Mutating a minibinder against endoribonuclease YbeY

The target was endoribonuclease YbeY from candidate phyla bacteria.

Target sequence: MVAVNNLSGLTVDKALIKKIAEVVLKSEKKISQDISIVLVDANKMKDLNQRYRRKNRLTDVLTFPELDIVVCPQAVKNNAKAAKATFKAELARVVIHGILHFLDYDHEAGEKEAEKMRAKEDRYFRNIVFNNK

Starting binder sequence: MSEKQRQVETYADLLKYAGNPGAYSEKGYRKRKRKLKKLAKEEGMEVEFDDEDDEDDEEEELLLLR

A model of the two together, with the target as the first chain:
Amino acid sequence: MVAVNNLSGLTVDKALIKKIAEVVLKSEKKISQDISIVLVDANKMKDLNQRYRRKNRLTDVLTFPELDIVVCPQAVKNNAKAAKATFKAELARVVIHGILHFLDYDHEAGEKEAEKMRAKEDRYFRNIVFNNK
Amino acid sequence: MSEKQRQVETYADLLKYAGNPGAYSEKGYRKRKRKLKKLAKEEGMEVEFDDEDDEDDEEEELLLLR
Repeated sequence: MVAVNNLSGLTVDKALIKKIAEVVLKSEKKISQDISIVLVDANKMKDLNQRYRRKNRLTDVLTFPELDIVVCPQAVKNNAKAAKATFKAELARVVIHGILHFLDYDHEAGEKEAEKMRAKEDRYFRNIVFNNK
Repeated sequence: MSEKQRQVETYADLLKYAGNPGAYSEKGYRKRKRKLKKLAKEEGMEVEFDDEDDEDDEEEELLLLR
């Protein structure tokens, strides 16, 4: 079960986020996972990142293992602009990354595990962008 | 403070924030409070919410499942 809750104050396609998360979970054989993705504004994300990660800066995604994934659409928008990508494309990348991180793919990772995660992210991204036509 | 302890404190604030404008269903909110309190106990911490009545409801629910 994937729940998406938008507290960010920005209009965001929640159905797209839910679909992306469900595609990744199904392919990872984790569709029974109970996952919540909470969208927050920039001030709230900066506060969460400072308290949890001790980083006094904005981030686009923050994962609470076993609990929730938090996404900041404003940060995603900023990062999309910097990468010369669309908001929708960058949002998909962030959601894919957040789900894989939530499933603990990046914990205790060596170089090989990091490469596997990047390869999975790229594969999911291409499939999702291609299939949303 | 350890990373797990910071997780507990930070998530408690998030849950109060997200639950207080009602971003979760009632069942989803109670489930996350229960998970958080379990993690807090494992870290030697306590977390409190203004709506503590949910703990009584959760204990009663568990008894009914027996």

All structures and changes in binding described here were predicted by computation, not observed in experiments.

The first design made the mutation Y11L in the binder's first helix, where Y11 had rested against target F64, L67 and D68 and hydrogen-bonded to D68. The predicted effect was negative. Leucine kept the hydrophobic contacts but lost D68, suggesting that the tyrosine's reach and hydroxyl group mattered.

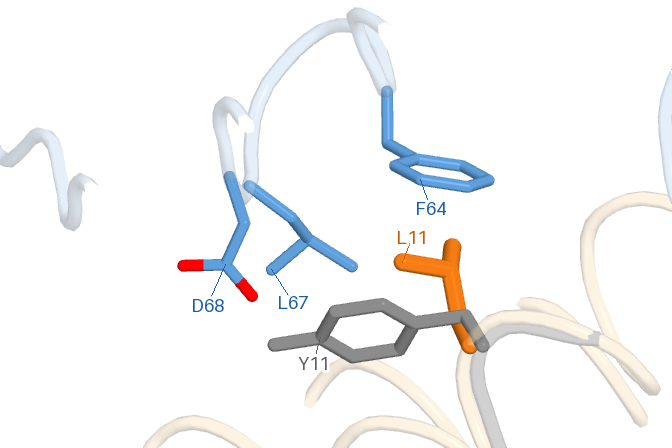
Y11L, with the old side chain in gray, the new one in orange, and target F64, L67 and D68 in blue. In every panel, a dashed line is a polar contact in that particular model; the text follows the consensus of the predictions, so the two can differ.

T10I changed the neighboring threonine, which sat among target L48, R51, Y52 and F64. It was predicted to be deleterious relative to the starting design. Isoleucine lost L48, and binder R6 and Q7 lost their hydrogen bonds to the target backbone, so the extra bulk may have shifted the helix.

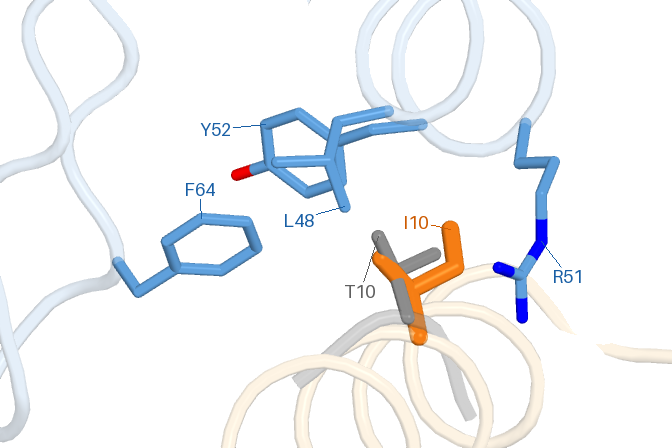
T10I with target L48, R51, Y52 and F64.

Q7M replaced a first-helix glutamine that touched target Y52 and L67 and hydrogen-bonded to the backbone of P65. The predicted effect was positive, and this design became the running best. Methionine gave up P65 and L67 but lay against Y52 and F64. A flexible, nonpolar side chain probably suited these aromatic rings better than an amide did.

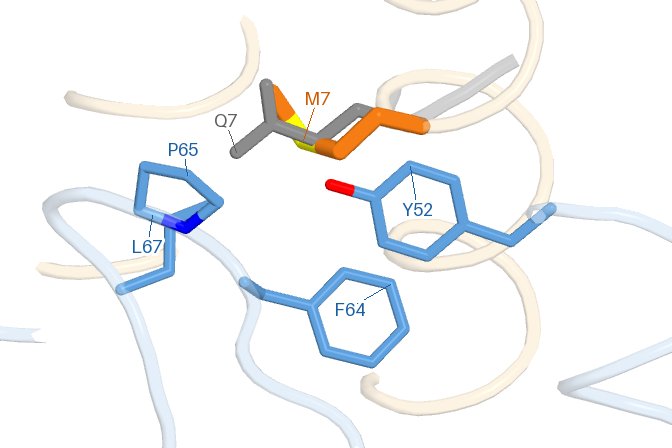
Q7M with target Y52, F64, P65 and L67.

With M7 carried forward, R6A shortened a first-helix arginine that hydrogen-bonded to the backbone of target Y52 and leaned on target R54 despite their like charges. The mutation was predicted to be deleterious. Alanine only grazed R51, Y52 and R54, and any relief from repulsion apparently did not make up for removing the arginine.

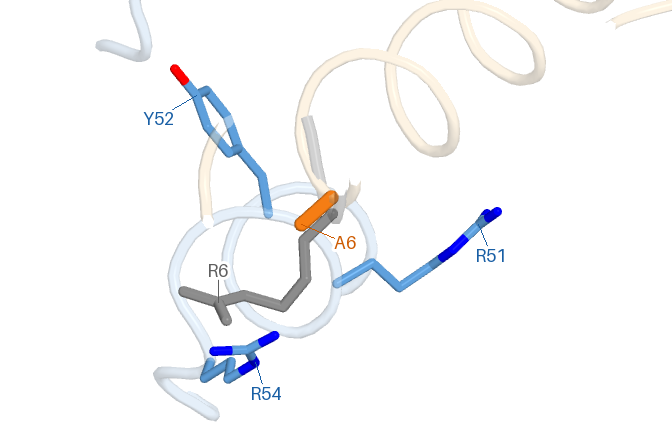
R6A beside target R51, Y52 and R54.

The next design paired E3K with A18S, both in the first helix. Binder E3 had touched target Y52 and formed a salt bridge with R53, while binder A18 hardly reached target L7. Together they had a negative predicted effect. Lysine kept Y52 without the salt bridge, and serine made only marginal contacts. Reversing the charge near R53 was a plausible cause, though neither mutation was tried alone.

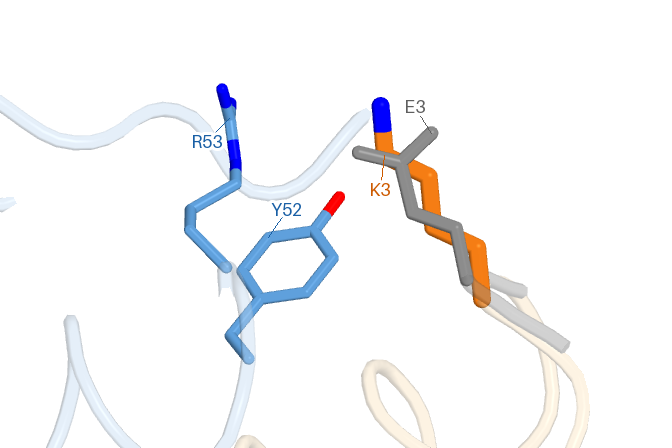
E3K with target Y52 and R53.

In the second helix, K35L replaced a lysine that contacted target L67 and hydrogen-bonded to the backbone of E66. It was predicted to be neutral and was not kept. Leucine held only the L67 contact, which suggested that the hydrogen bond was dispensable.

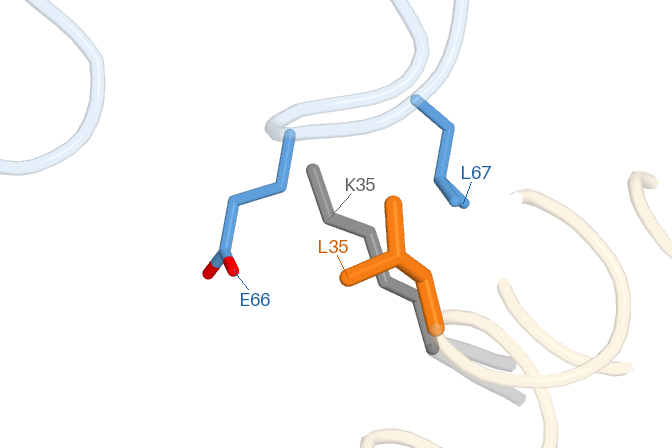
K35L near target E66 and L67.

D13P and L39V came together. Binder D13, in the first helix, had formed a salt bridge with target R51, and binder L39, in the second, had touched target L67. The pair was predicted to be deleterious. Neither new residue kept a stable contact with the target, and the salt bridge from binder E3 to target R53 also disappeared. Proline lacks a backbone amide hydrogen and may have distorted the helix, but its effect could not be separated from the valine's.

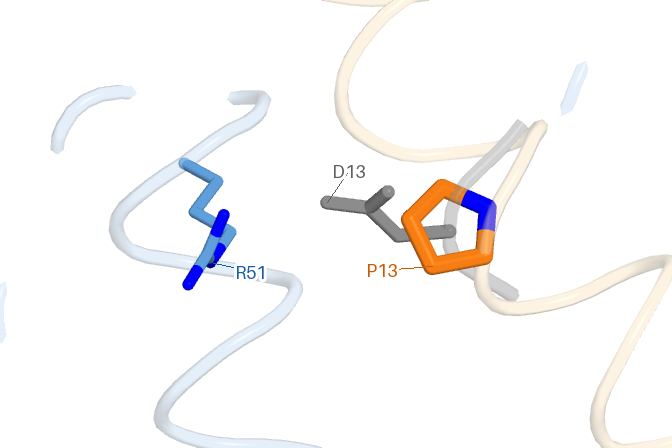
D13P with target R51.

Another design combined R6S with Y24T, changing the arginine beside target Y52 and R54 and a loop tyrosine that hydrogen-bonded to target D68. The predicted effect was negative. Serine touched Y52 and hydrogen-bonded to R54 but lost the bond to the Y52 backbone. Threonine fell short of D68, and neighboring binder A23 lost its backbone hydrogen bond to target N5. Either shortened side chain could have been responsible.

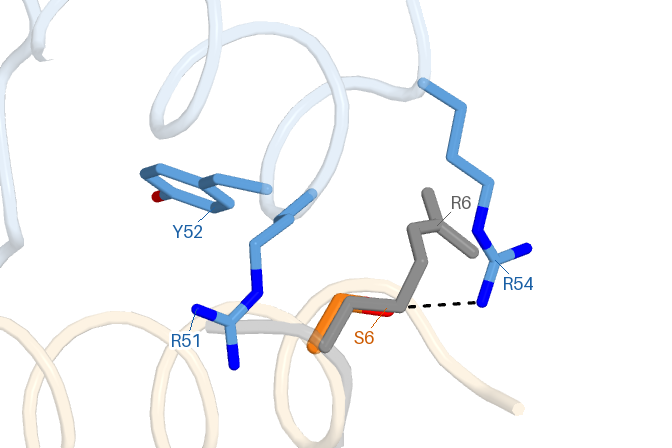
R6S with target R51, Y52 and R54.

Y11T put a small polar residue in place of the tyrosine that spanned target F64, L67 and D68. It was predicted to be deleterious. Like leucine earlier, threonine retained F64 and L67 but lost D68. A hydroxyl group seemed to be of little use here without the ring to carry it out to the aspartate.

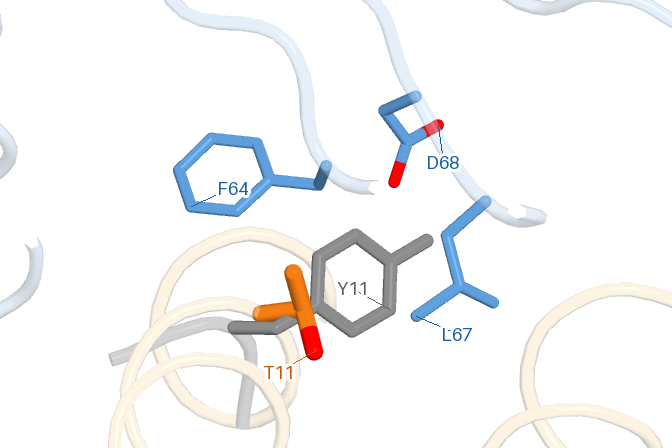
Y11T beside target F64, L67 and D68.

T10I was then made in the running best, where M7 was present and T10 touched target L48, Y52 and F64. The predicted effect was strongly negative. Isoleucine contacted R51 instead of L48, while binder L14 also lost L48 and binder D13 no longer nestled against R51. Both attempts suggested that this site had little room for a larger branched side chain.

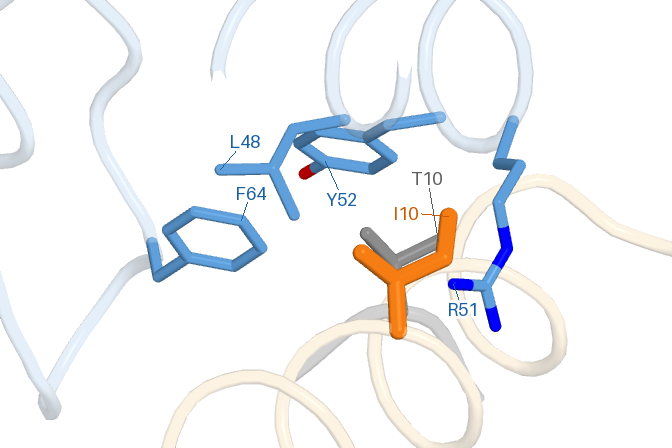
T10I among target L48, R51, Y52 and F64.

K31R changed a second-helix lysine that formed a salt bridge with target D34. The prediction was neutral, and the running best stayed as it was. Arginine preserved the bridge and added close contact with D34, so either positive side chain appeared to serve.

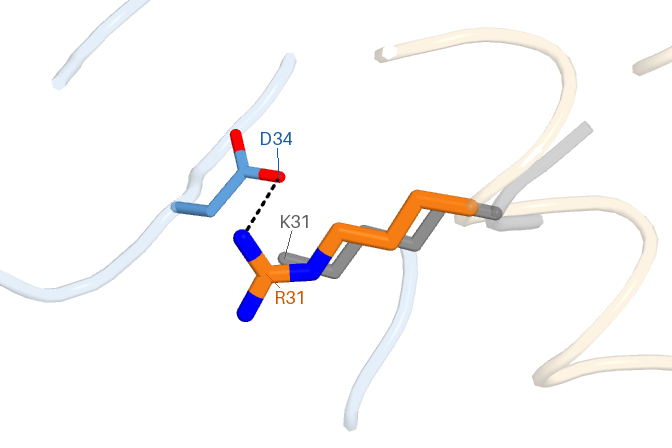
K31R with target D34.

R6Q removed the charge of the arginine that lay against target R54 and bonded to the backbone of Y52. This mutation was predicted to be deleterious. Glutamine kept both interactions and even added a hydrogen bond to R54, although binder E3 lost contact with target Y52. The contacts at position 6 did not explain the preference for arginine.

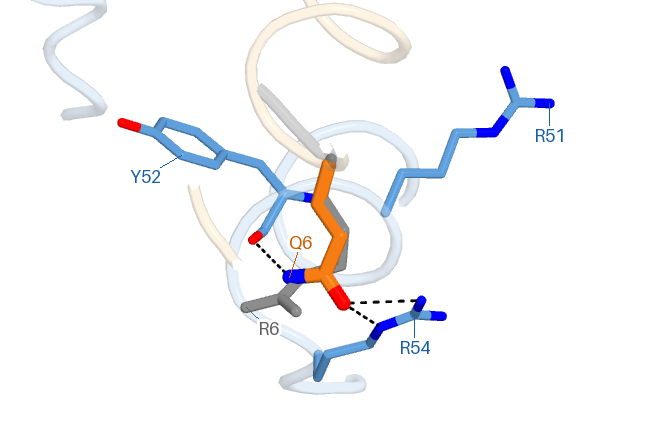
R6Q near target R51, Y52 and R54.

D13N neutralized the aspartate that paired with target R51. Little change in binding was predicted, and D13 was retained. Asparagine lost the salt bridge but still touched R51 and gained a hydrogen bond to target K44, while binder T10 gained one to the backbone of target Y52. These new bonds may have offset the loss.

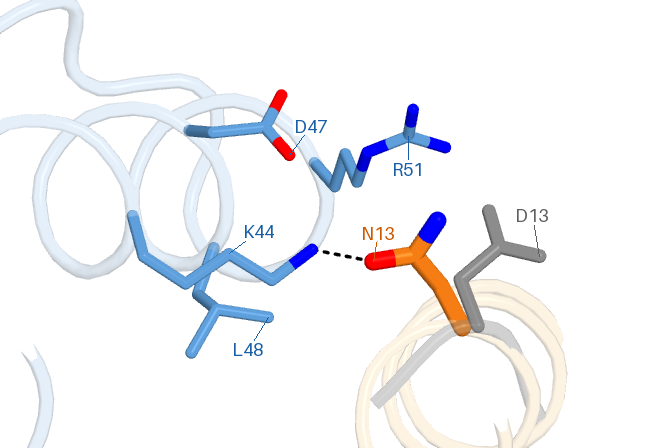
D13N with target K44, D47, L48 and R51.

E9A and K35R changed one residue in each helix. Binder E9 had only brushed target R51, whereas binder K35 contacted target L67 and the backbone of E66. The combination was predicted to be neutral and was not carried forward. Alanine remained peripheral and arginine reproduced the lysine's contacts, consistent with an essentially unchanged interface.

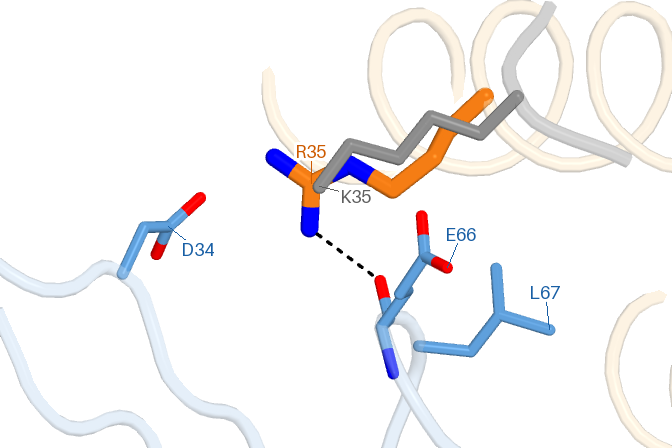
K35R with target D34, E66 and L67.

P21R replaced a proline at the end of the first helix that had no consistent contact with the target. It was predicted to be beneficial and joined M7 in the running best. Arginine reached target L7, presumably through the nonpolar stretch of its long side chain, and formed no salt bridge with the target. Removing proline may also have helped the local backbone.

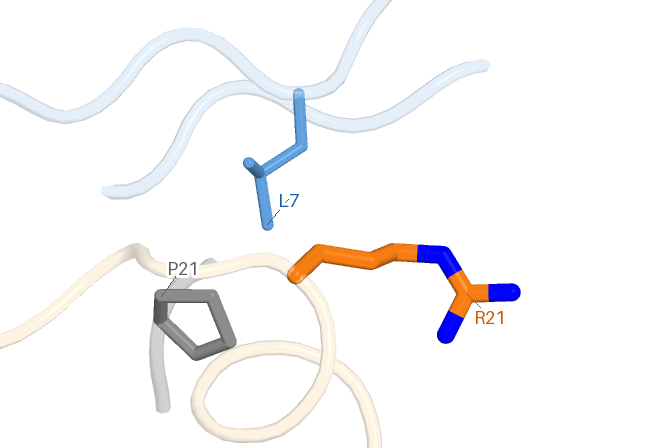
P21R near target L7, with the old binder laid onto the new pose.

On that background, L14F was combined with L39I. Binder L14, in the first helix, had touched target L48 and F64, and binder L39 had touched target L67. The predicted effect was positive, and both mutations were kept. Phenylalanine retained L48 and F64 and extended to target strand residues V38, V40, D68 and V70, while isoleucine only skimmed E66 and L67. Fuller coverage of this largely hydrophobic patch was the likeliest explanation, although no design isolated L14F.

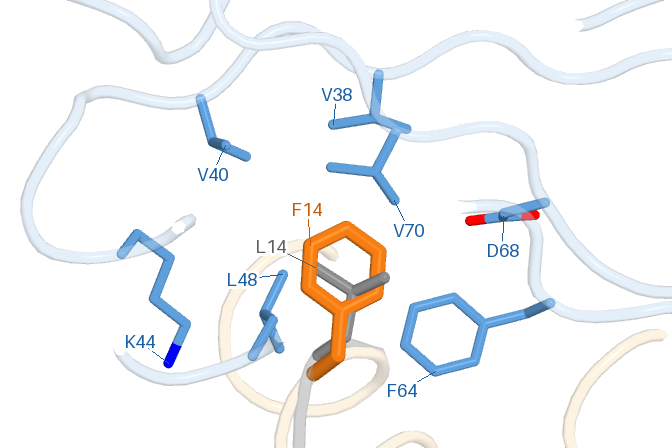
L14F among target V38, V40, K44, L48, F64, D68 and V70.

This design, carrying Q7M, L14F, P21R and L39I, was the best overall, with a strongly positive predicted effect relative to the start and a confidently modelled interface.

Final binder sequence: MSEKQRMVETYADFLKYAGNRGAYSEKGYRKRKRKLKKIAKEEGMEVEFDDEDDEDDEEEELLLLR

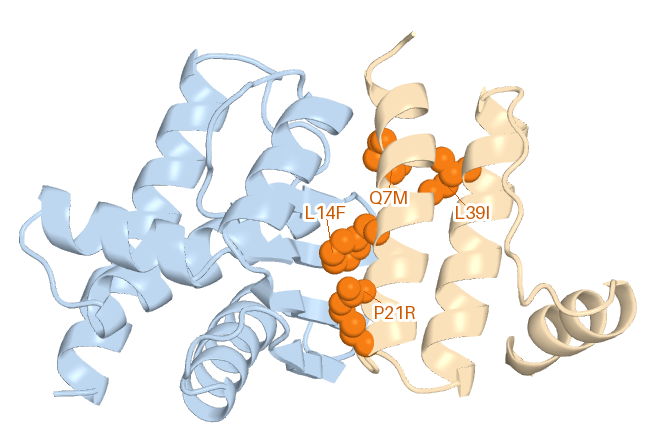
The final complex, with the target in pale blue, the binder in pale orange and the side chains that differ from the start as orange spheres.

The predictions favored a binder whose first helix covered the target's hydrophobic surface around L48, Y52 and F64. That meant a flexible, nonpolar methionine at binder position 7, a small threonine at 10, and a tyrosine at 11 able to reach target D68. They also favored arginine at 21 against target L7 and, in a change made together with L39I, a broad phenylalanine ring at 14.

Around this core, the favored design kept binder E3 paired with target R53, binder R6 beside target Y52 and R54, and binder Y24 and R32 directed at target D68. There was more latitude at binder positions 13 (aspartate or asparagine), 31 (lysine or arginine) and 35 (lysine, leucine or arginine). The predictions argued against isoleucine at 10 and against shorter side chains at 6 or 11. Less certainly, because these came only in pairs, they also argued against a positive charge at 3, proline at 13 and a small residue at 24.